The target was the bacterial cation tolerance protein CutA.

Target sequence: MTDALLVFTTFPEAEGAARLATQLVRDKLAACVNVLPAMQSFYVWQDQETSGSEHLLLIKTRDALYPQLEAAILAAHPYELPEIIATSIHRGLPGYLNWIEASTS

Starting minibinder: GEEERRKLERELRMVRMRLETARDNLAHVYRIEEDGKKRGAGDDERYKRMIKNAKEKLREFIKALEKEEREVEEALRQ

Co-folded model of the target and the binder:
Amino acid sequence: MTDALLVFTTFPEAEGAARLATQLVRDKLAACVNVLPAMQSFYVWQDQETSGSEHLLLIKTRDALYPQLEAAILAAHPYELPEIIATSIHRGLPGYLNWIEASTS
Amino acid sequence: GEEERRKLERELRMVRMRLETARDNLAHVYRIEEDGKKRGAGDDERYKRMIKNAKEKLREFIKALEKEEREVEEALRQ
Repeated sequence: MTDALLVFTTFPEAEGAARLATQLVRDKLAACVNVLPAMQSFYVWQDQETSGSEHLLLIKTRDALYPQLEAAILAAHPYELPEIIATSIHRGLPGYLNWIEASTS
Repeated sequence: GEEERRKLERELRMVRMRLETARDNLAHVYRIEEDGKKRGAGDDERYKRMIKNAKEKLREFIKALEKEEREVEEALRQ
């Protein structure tokens, strides 16, 4: 397995995050989505120190699906600039990596 | 007053930055669509639906932000 991808996004509301997670798995754009408990985010936005509560989603998918996955997140997301970033899964248990491919095919 | 004007000017800068972001993201979705056609993915109904929905959402953002921009510009003209 060489193209497994871990994608991160955040969502302000738990139910919206769960709906997105369900959609991504149902549409085979992700093998698995973890929705983490609420967390605090801290950043500067337009010269103002800002903080907010949101949920992190860990999305396991294939690199080849990234454009479709990104579009699906953009379509569902309440922000015009959602956090969407990704990293390659460098190593993993081979059976699990094979499962990612099977679940997204 | 002067304080209200400064607040409106900050609001206008913020709305314009958000407009630029939303427009850039819409352009990005068009590039995703074009790249997908080059790879033969353009006829996949699920792919087409995702692209369509992303465009619609971003156009909604842009329309709402353009309305906000006009409202703040109007307030600054008083």

Nothing here was measured: every structure and every effect on binding is a model's prediction.

## Variant 1: I32W

One would expect the I32W variant to bind about as tightly as the starting design. In the binder's first helix, Ile32 rested against the target's Pro67. Tryptophan kept that contact, reached CutA's Tyr66 and hydrogen-bonded to its Glu70. The extra contacts brought no clear benefit, so the start remained the running best.

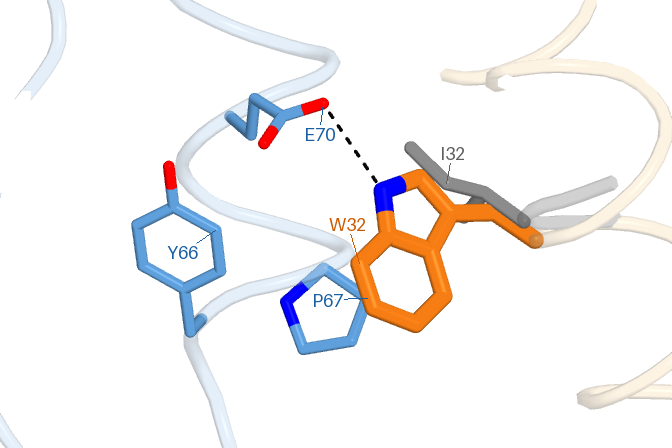
I32W beside CutA's Tyr66, Pro67 and Glu70, with the old side chain gray, the new one orange and target residues blue. The close-ups each come from a single predicted structure, whose polar contacts are dashed; some don't hold up in repeat predictions, and the text doesn't count them.

## Variant 2: I32R

With I32R introduced, the predicted verdict for binding was little change. Arginine still leaned on the target's Pro67 and added a salt bridge to its Glu70. Position 32 seemed tolerant of quite different side chains, and isoleucine stayed.

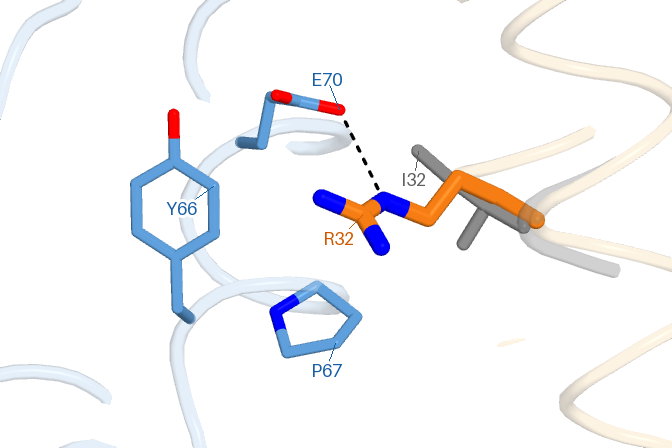
I32R near the target's Tyr66, Pro67 and Glu70.

## Variant 3: R18V

R18V on the target: a large predicted impairment. Arg18, in the binder's first helix, had lain against CutA's Glu80 and formed a salt bridge with it. The valine variant could not be placed reliably on the target, plausibly because a short, neutral side chain offers neither the reach nor the charge for that pairing.

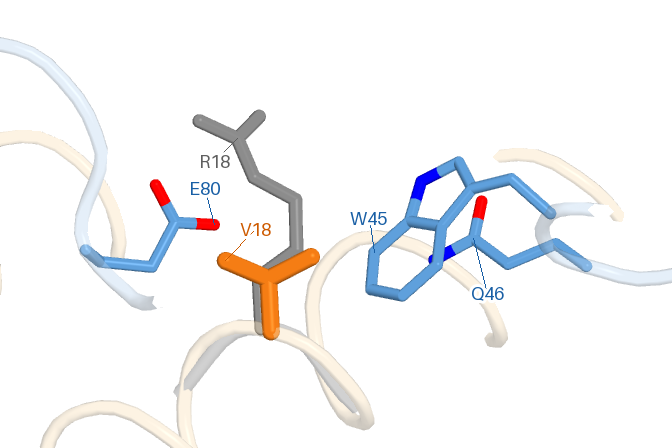
R18V laid onto the earlier design's pose, with the target's Trp45, Gln46 and Glu80.

## Variant 4: K57L

Computationally, the binder carrying K57L bound far less favorably than the running best. Lys57, in the binder's second helix, had touched the target's Ala75. Leucine might seem a natural partner for alanine, but no dependable binding arrangement emerged, and that contact alone does not explain the loss.

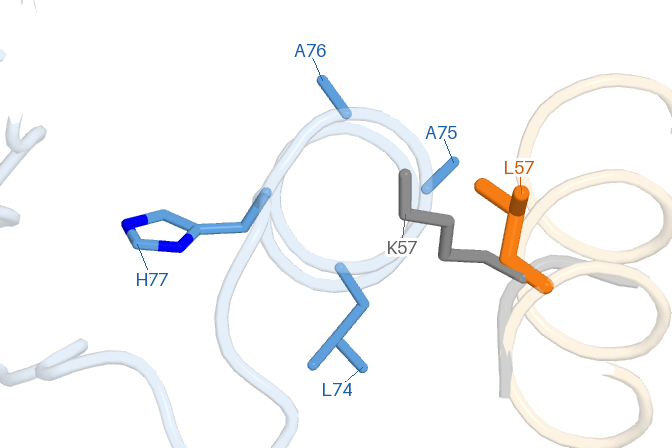
K57L superimposed on the earlier design's pose, beside CutA's Leu74, Ala75, Ala76 and His77.

## Variant 5: R39K+F61Y

One would expect the R39K+F61Y variant to bind much more weakly than the running best. The binder's Arg39 had no consistent target contact, while its Phe61 lay against CutA's Pro78, Tyr79 and Glu80. An added hydroxyl might fit poorly against that loop, but the variant's placement was uncertain and neither replacement was tried alone.

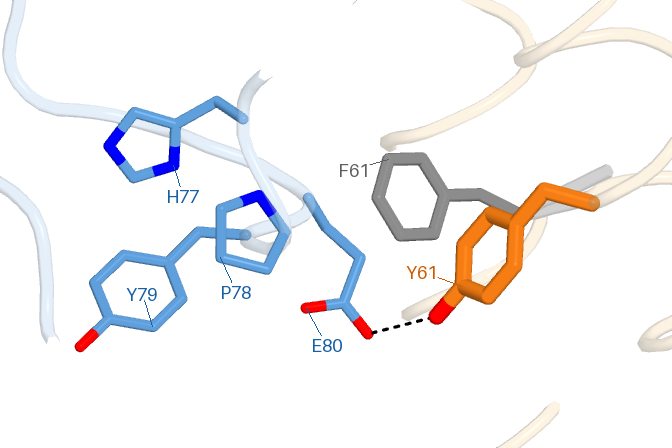
F61Y beside the target's His77, Pro78, Tyr79 and Glu80.

## Variant 6: R49K+A54L

For R49K+A54L, the computed verdict was impaired binding. The binder's Arg49 had no steady partner, whereas its Ala54 sat against Ala71 and Ala75 on a target helix. Leucine may have crowded this close meeting of small side chains, though with paired replacements and no trustworthy bound structure, the cause stayed open.

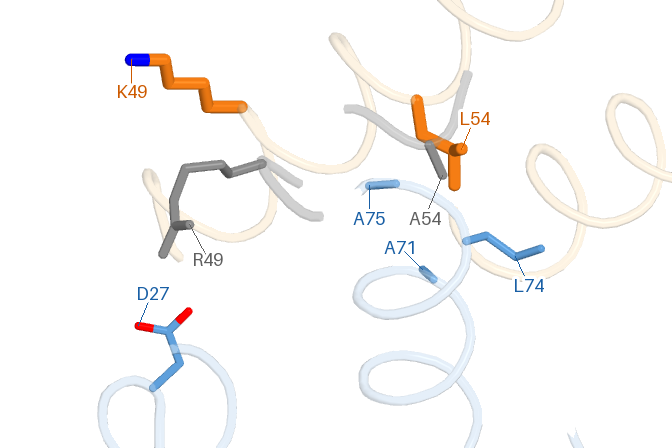
R49K+A54L with CutA's Asp27, Ala71, Leu74 and Ala75.

## Variant 7: M50V

M50V on the target: a predicted improvement. From the binder's second helix, Met50 had reached CutA's Asp27, Leu29 and Ala72. Valine settled against the target's Gln68 and Ala72 instead. Nearby, the binder's Arg46 left CutA's Asp27 to touch its Leu29 and hydrogen-bond to the backbone of its Lys28. The shorter side chain may have made room for this rearrangement. M50V was carried forward.

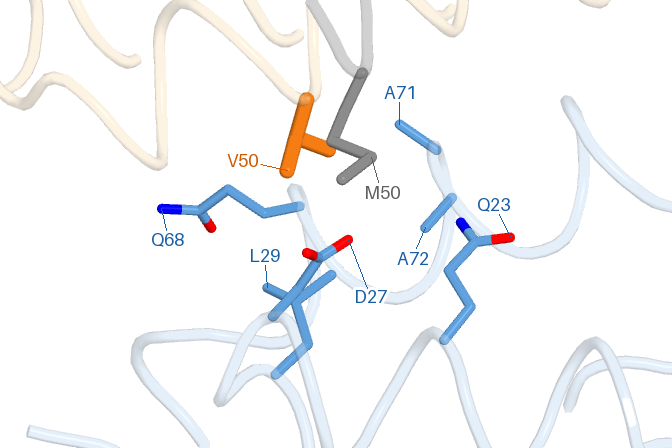
M50V among the target's Asp27, Leu29, Gln68, Ala71 and Ala72.

## Variant 8: A22G+V29L

In the calculations, the binder carrying A22G+V29L compared very unfavorably with the running best. Its first-helix residues Ala22 and Val29 had only grazed the target's Glu80 and Leu74, respectively. Gly22 made no lasting contact, while Leu29 met CutA's Ala71. Glycine could have destabilized the helix, or leucine could have disturbed the fit; the pair did not separate these possibilities.

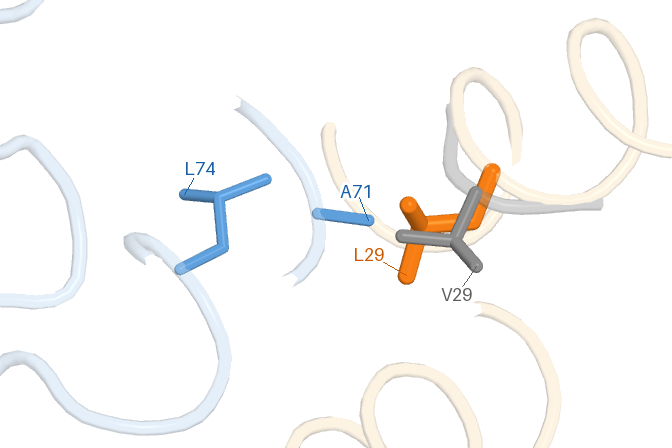
V29L near the target's Ala71 and Leu74.

## Variant 9: Y47F+F61R

One would expect the Y47F+F61R variant to bind more tightly than the running best. Binder position 47 shed its hydroxyl but stayed against the target's Gln68. Arg61 kept phenylalanine's contact with CutA's Glu80 and added a hydrogen bond to the backbone of its His77. A positive hydrogen-bond donor plausibly suited this acidic loop, although neither replacement could be credited alone. Both joined M50V in the running best.

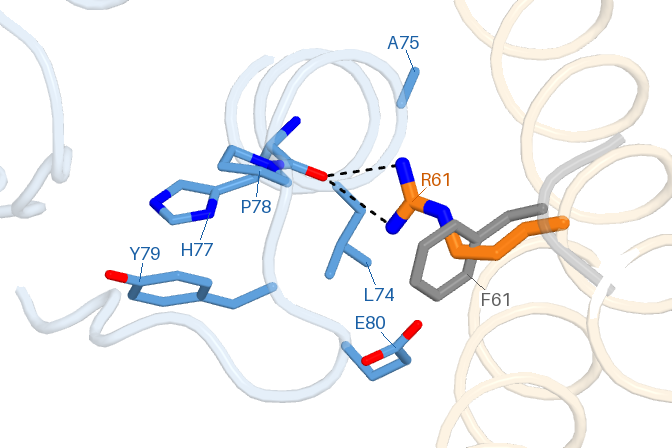
F61R alongside CutA's His77, Pro78, Tyr79 and Glu80.

## Variant 10: F47I+K57T

When F47I+K57T was introduced, the modelled verdict was weaker binding. Ile47 and Thr57 kept their predecessors' target partners, Gln68 and Ala75. However, the binder's Arg46 lost touch with CutA's Leu29 and Leu65, and its Val50 with CutA's Ala72. Both new residues branch close to the backbone, and either might have shifted how the second helix sat.

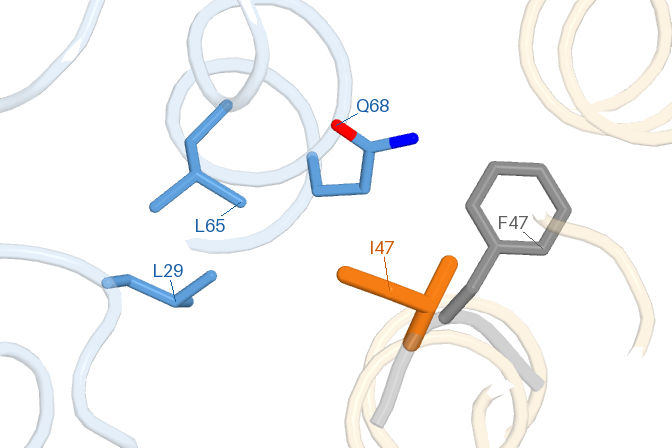
F47I with the target's Leu29, Leu65 and Gln68.

## Variant 11: R18Y+K57F

R18Y+K57F on the target: a steep drop in predicted binding. The binder's Tyr18 still touched CutA's Glu80, and its Phe57 still met CutA's Ala75, but the salt bridge from position 18 was gone. Each replacement removed a positive charge. Together with R18V and K57L, this suggested that contact alone was insufficient, without showing which change cost more.

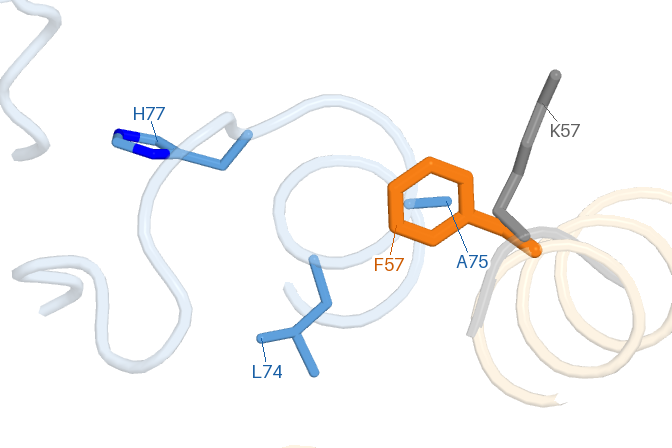
K57F beside the target's Leu74, Ala75 and His77.

## Variant 12: T21F

Computationally, the binder carrying T21F bound more favorably than the running best. Thr21, in the binder's first helix, had contacted CutA's Glu80 and Leu81. Phenylalanine retained both and extended to the target's Trp45, probably burying more nonpolar surface. Although the binder's Arg49 lost a salt bridge to CutA's Asp27, T21F was carried forward.

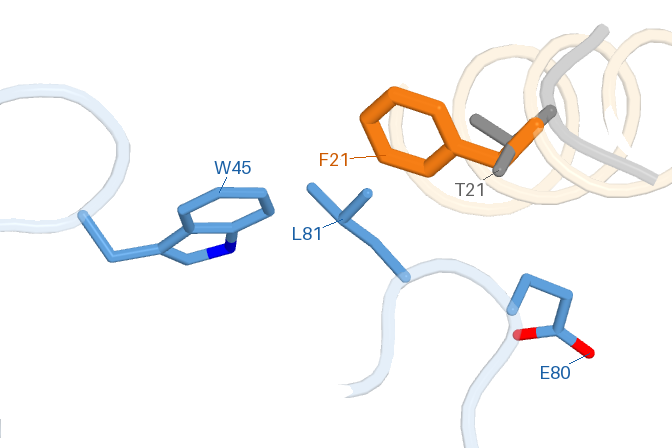
T21F with the target's Trp45, Glu80 and Leu81.

## Variant 13: V50L

One would expect the V50L variant to bind far more weakly than the running best. Leucine kept the contact with CutA's Gln68 but traded its Ala72 for its Leu29. Meanwhile, the binder's Arg46 lost its hold on the target's Leu29 and Lys28 backbone. This mirrored M50V: both longer side chains reached Leu29, where they may have obstructed the arginine. Valine stayed.

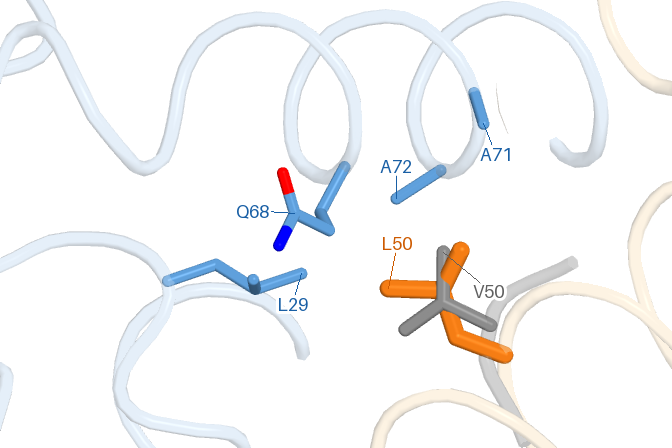
V50L among CutA's Leu29, Gln68, Ala71 and Ala72.

## Variant 14: L65V

With L65V in place, the computed verdict was essentially unchanged binding. The binder's Leu65, in its second helix, had rested on CutA's Glu80, which the shorter valine only brushed. That contact apparently contributed little, and the replacement was not kept.

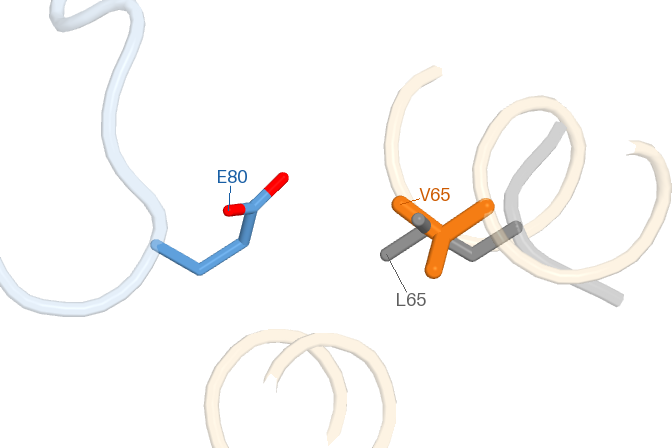
L65V near the target's Glu80.

## Variant 15: F21Y

F21Y on the target: a probable wash, by prediction. Tyrosine maintained the contacts with CutA's Glu80 and Leu81 but lost the one with its Trp45. The advantage over threonine may therefore have come more from an aromatic ring covering the loop than from reaching the tryptophan. The binder kept Phe21.

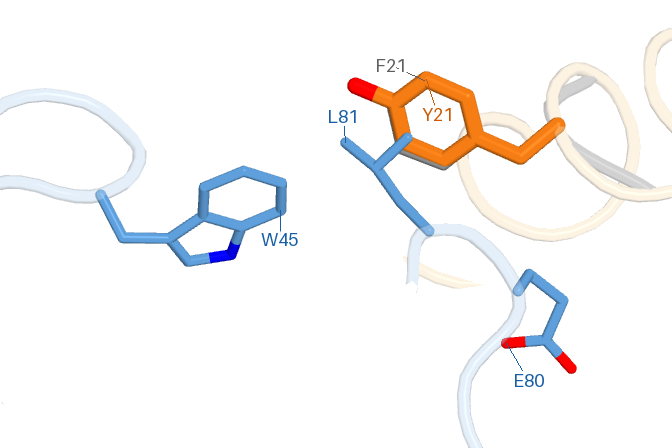
F21Y beside CutA's Trp45, Glu80 and Leu81.

## Variant 16: R49Y

As modelled, the binder carrying R49Y bound comparably to the running best. Arginine and tyrosine each only skimmed the target's Asp27, suggesting that this second-helix position was peripheral. Arginine remained.

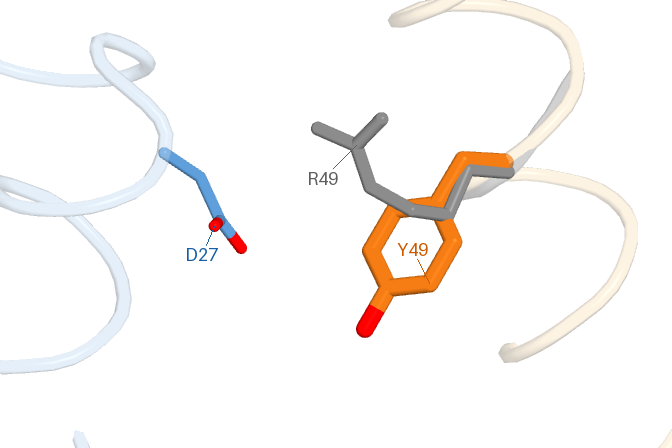
R49Y near the target's Asp27.

## Variant 17: E11R

One would expect the E11R variant to bind about as tightly as the running best. Neither side chain at this first-helix position consistently reached CutA. The binder's Arg49 regained its salt bridge to the target's Asp27 without evident benefit, and E11R was not adopted.

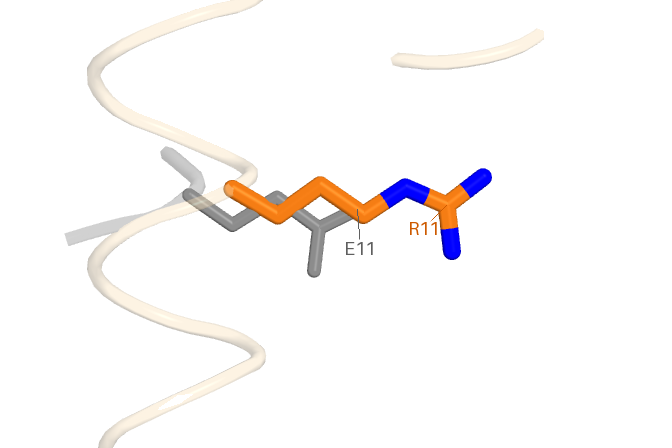
E11R, with no target residue close enough to be drawn.

## The overall best

The best design carried T21F+Y47F+M50V+F61R. It was predicted to bind far better than the start, and its interface was modelled with confidence.

Final sequence: GEEERRKLERELRMVRMRLEFARDNLAHVYRIEEDGKKRGAGDDERFKRVIKNAKEKLRERIKALEKEEREVEEALRQ

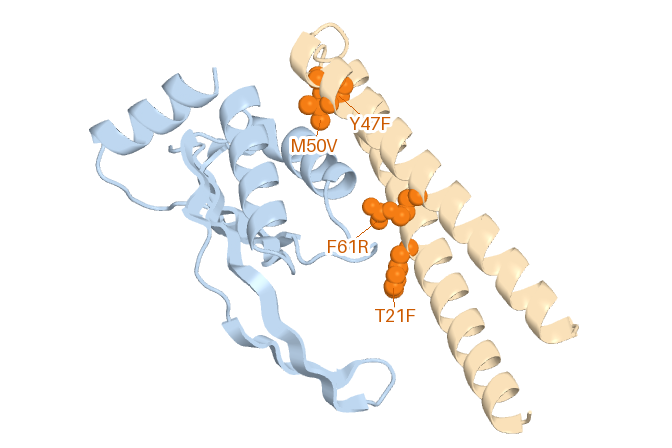
The whole final complex, with CutA pale blue, the binder pale orange and side chains that differ from the start as orange spheres.

## What CutA wants from a binder

The predictions favor surrounding the target's Glu80 loop with positive charge and an aromatic ring. In the best design, the binder's Arg18 and Arg61 both formed salt bridges with Glu80, and its Asn25 hydrogen-bonded to that residue's backbone. Phenylalanine or tyrosine at binder position 21 covered CutA's Glu80 and Leu81.

Along the target helix from Gln68 to Ala75, the predictions favor compact binder residues: valine at 50 and, less certainly, alanine at 54, flanked by Phe47 and Lys57. Valine appeared to leave the binder's Arg46 free to reach the backbone of CutA's Lys28. Binder positions 11, 32, 49 and 65 tolerated the replacements tried.

The clearest changes to avoid, by these predictions, are nonpolar replacements for the binder's Arg18 or Lys57 and longer side chains at position 50. Glycine at 22, leucine at 29 or 54, isoleucine at 47 and tyrosine at 61 also deserve caution, though each was tried only as part of a pair.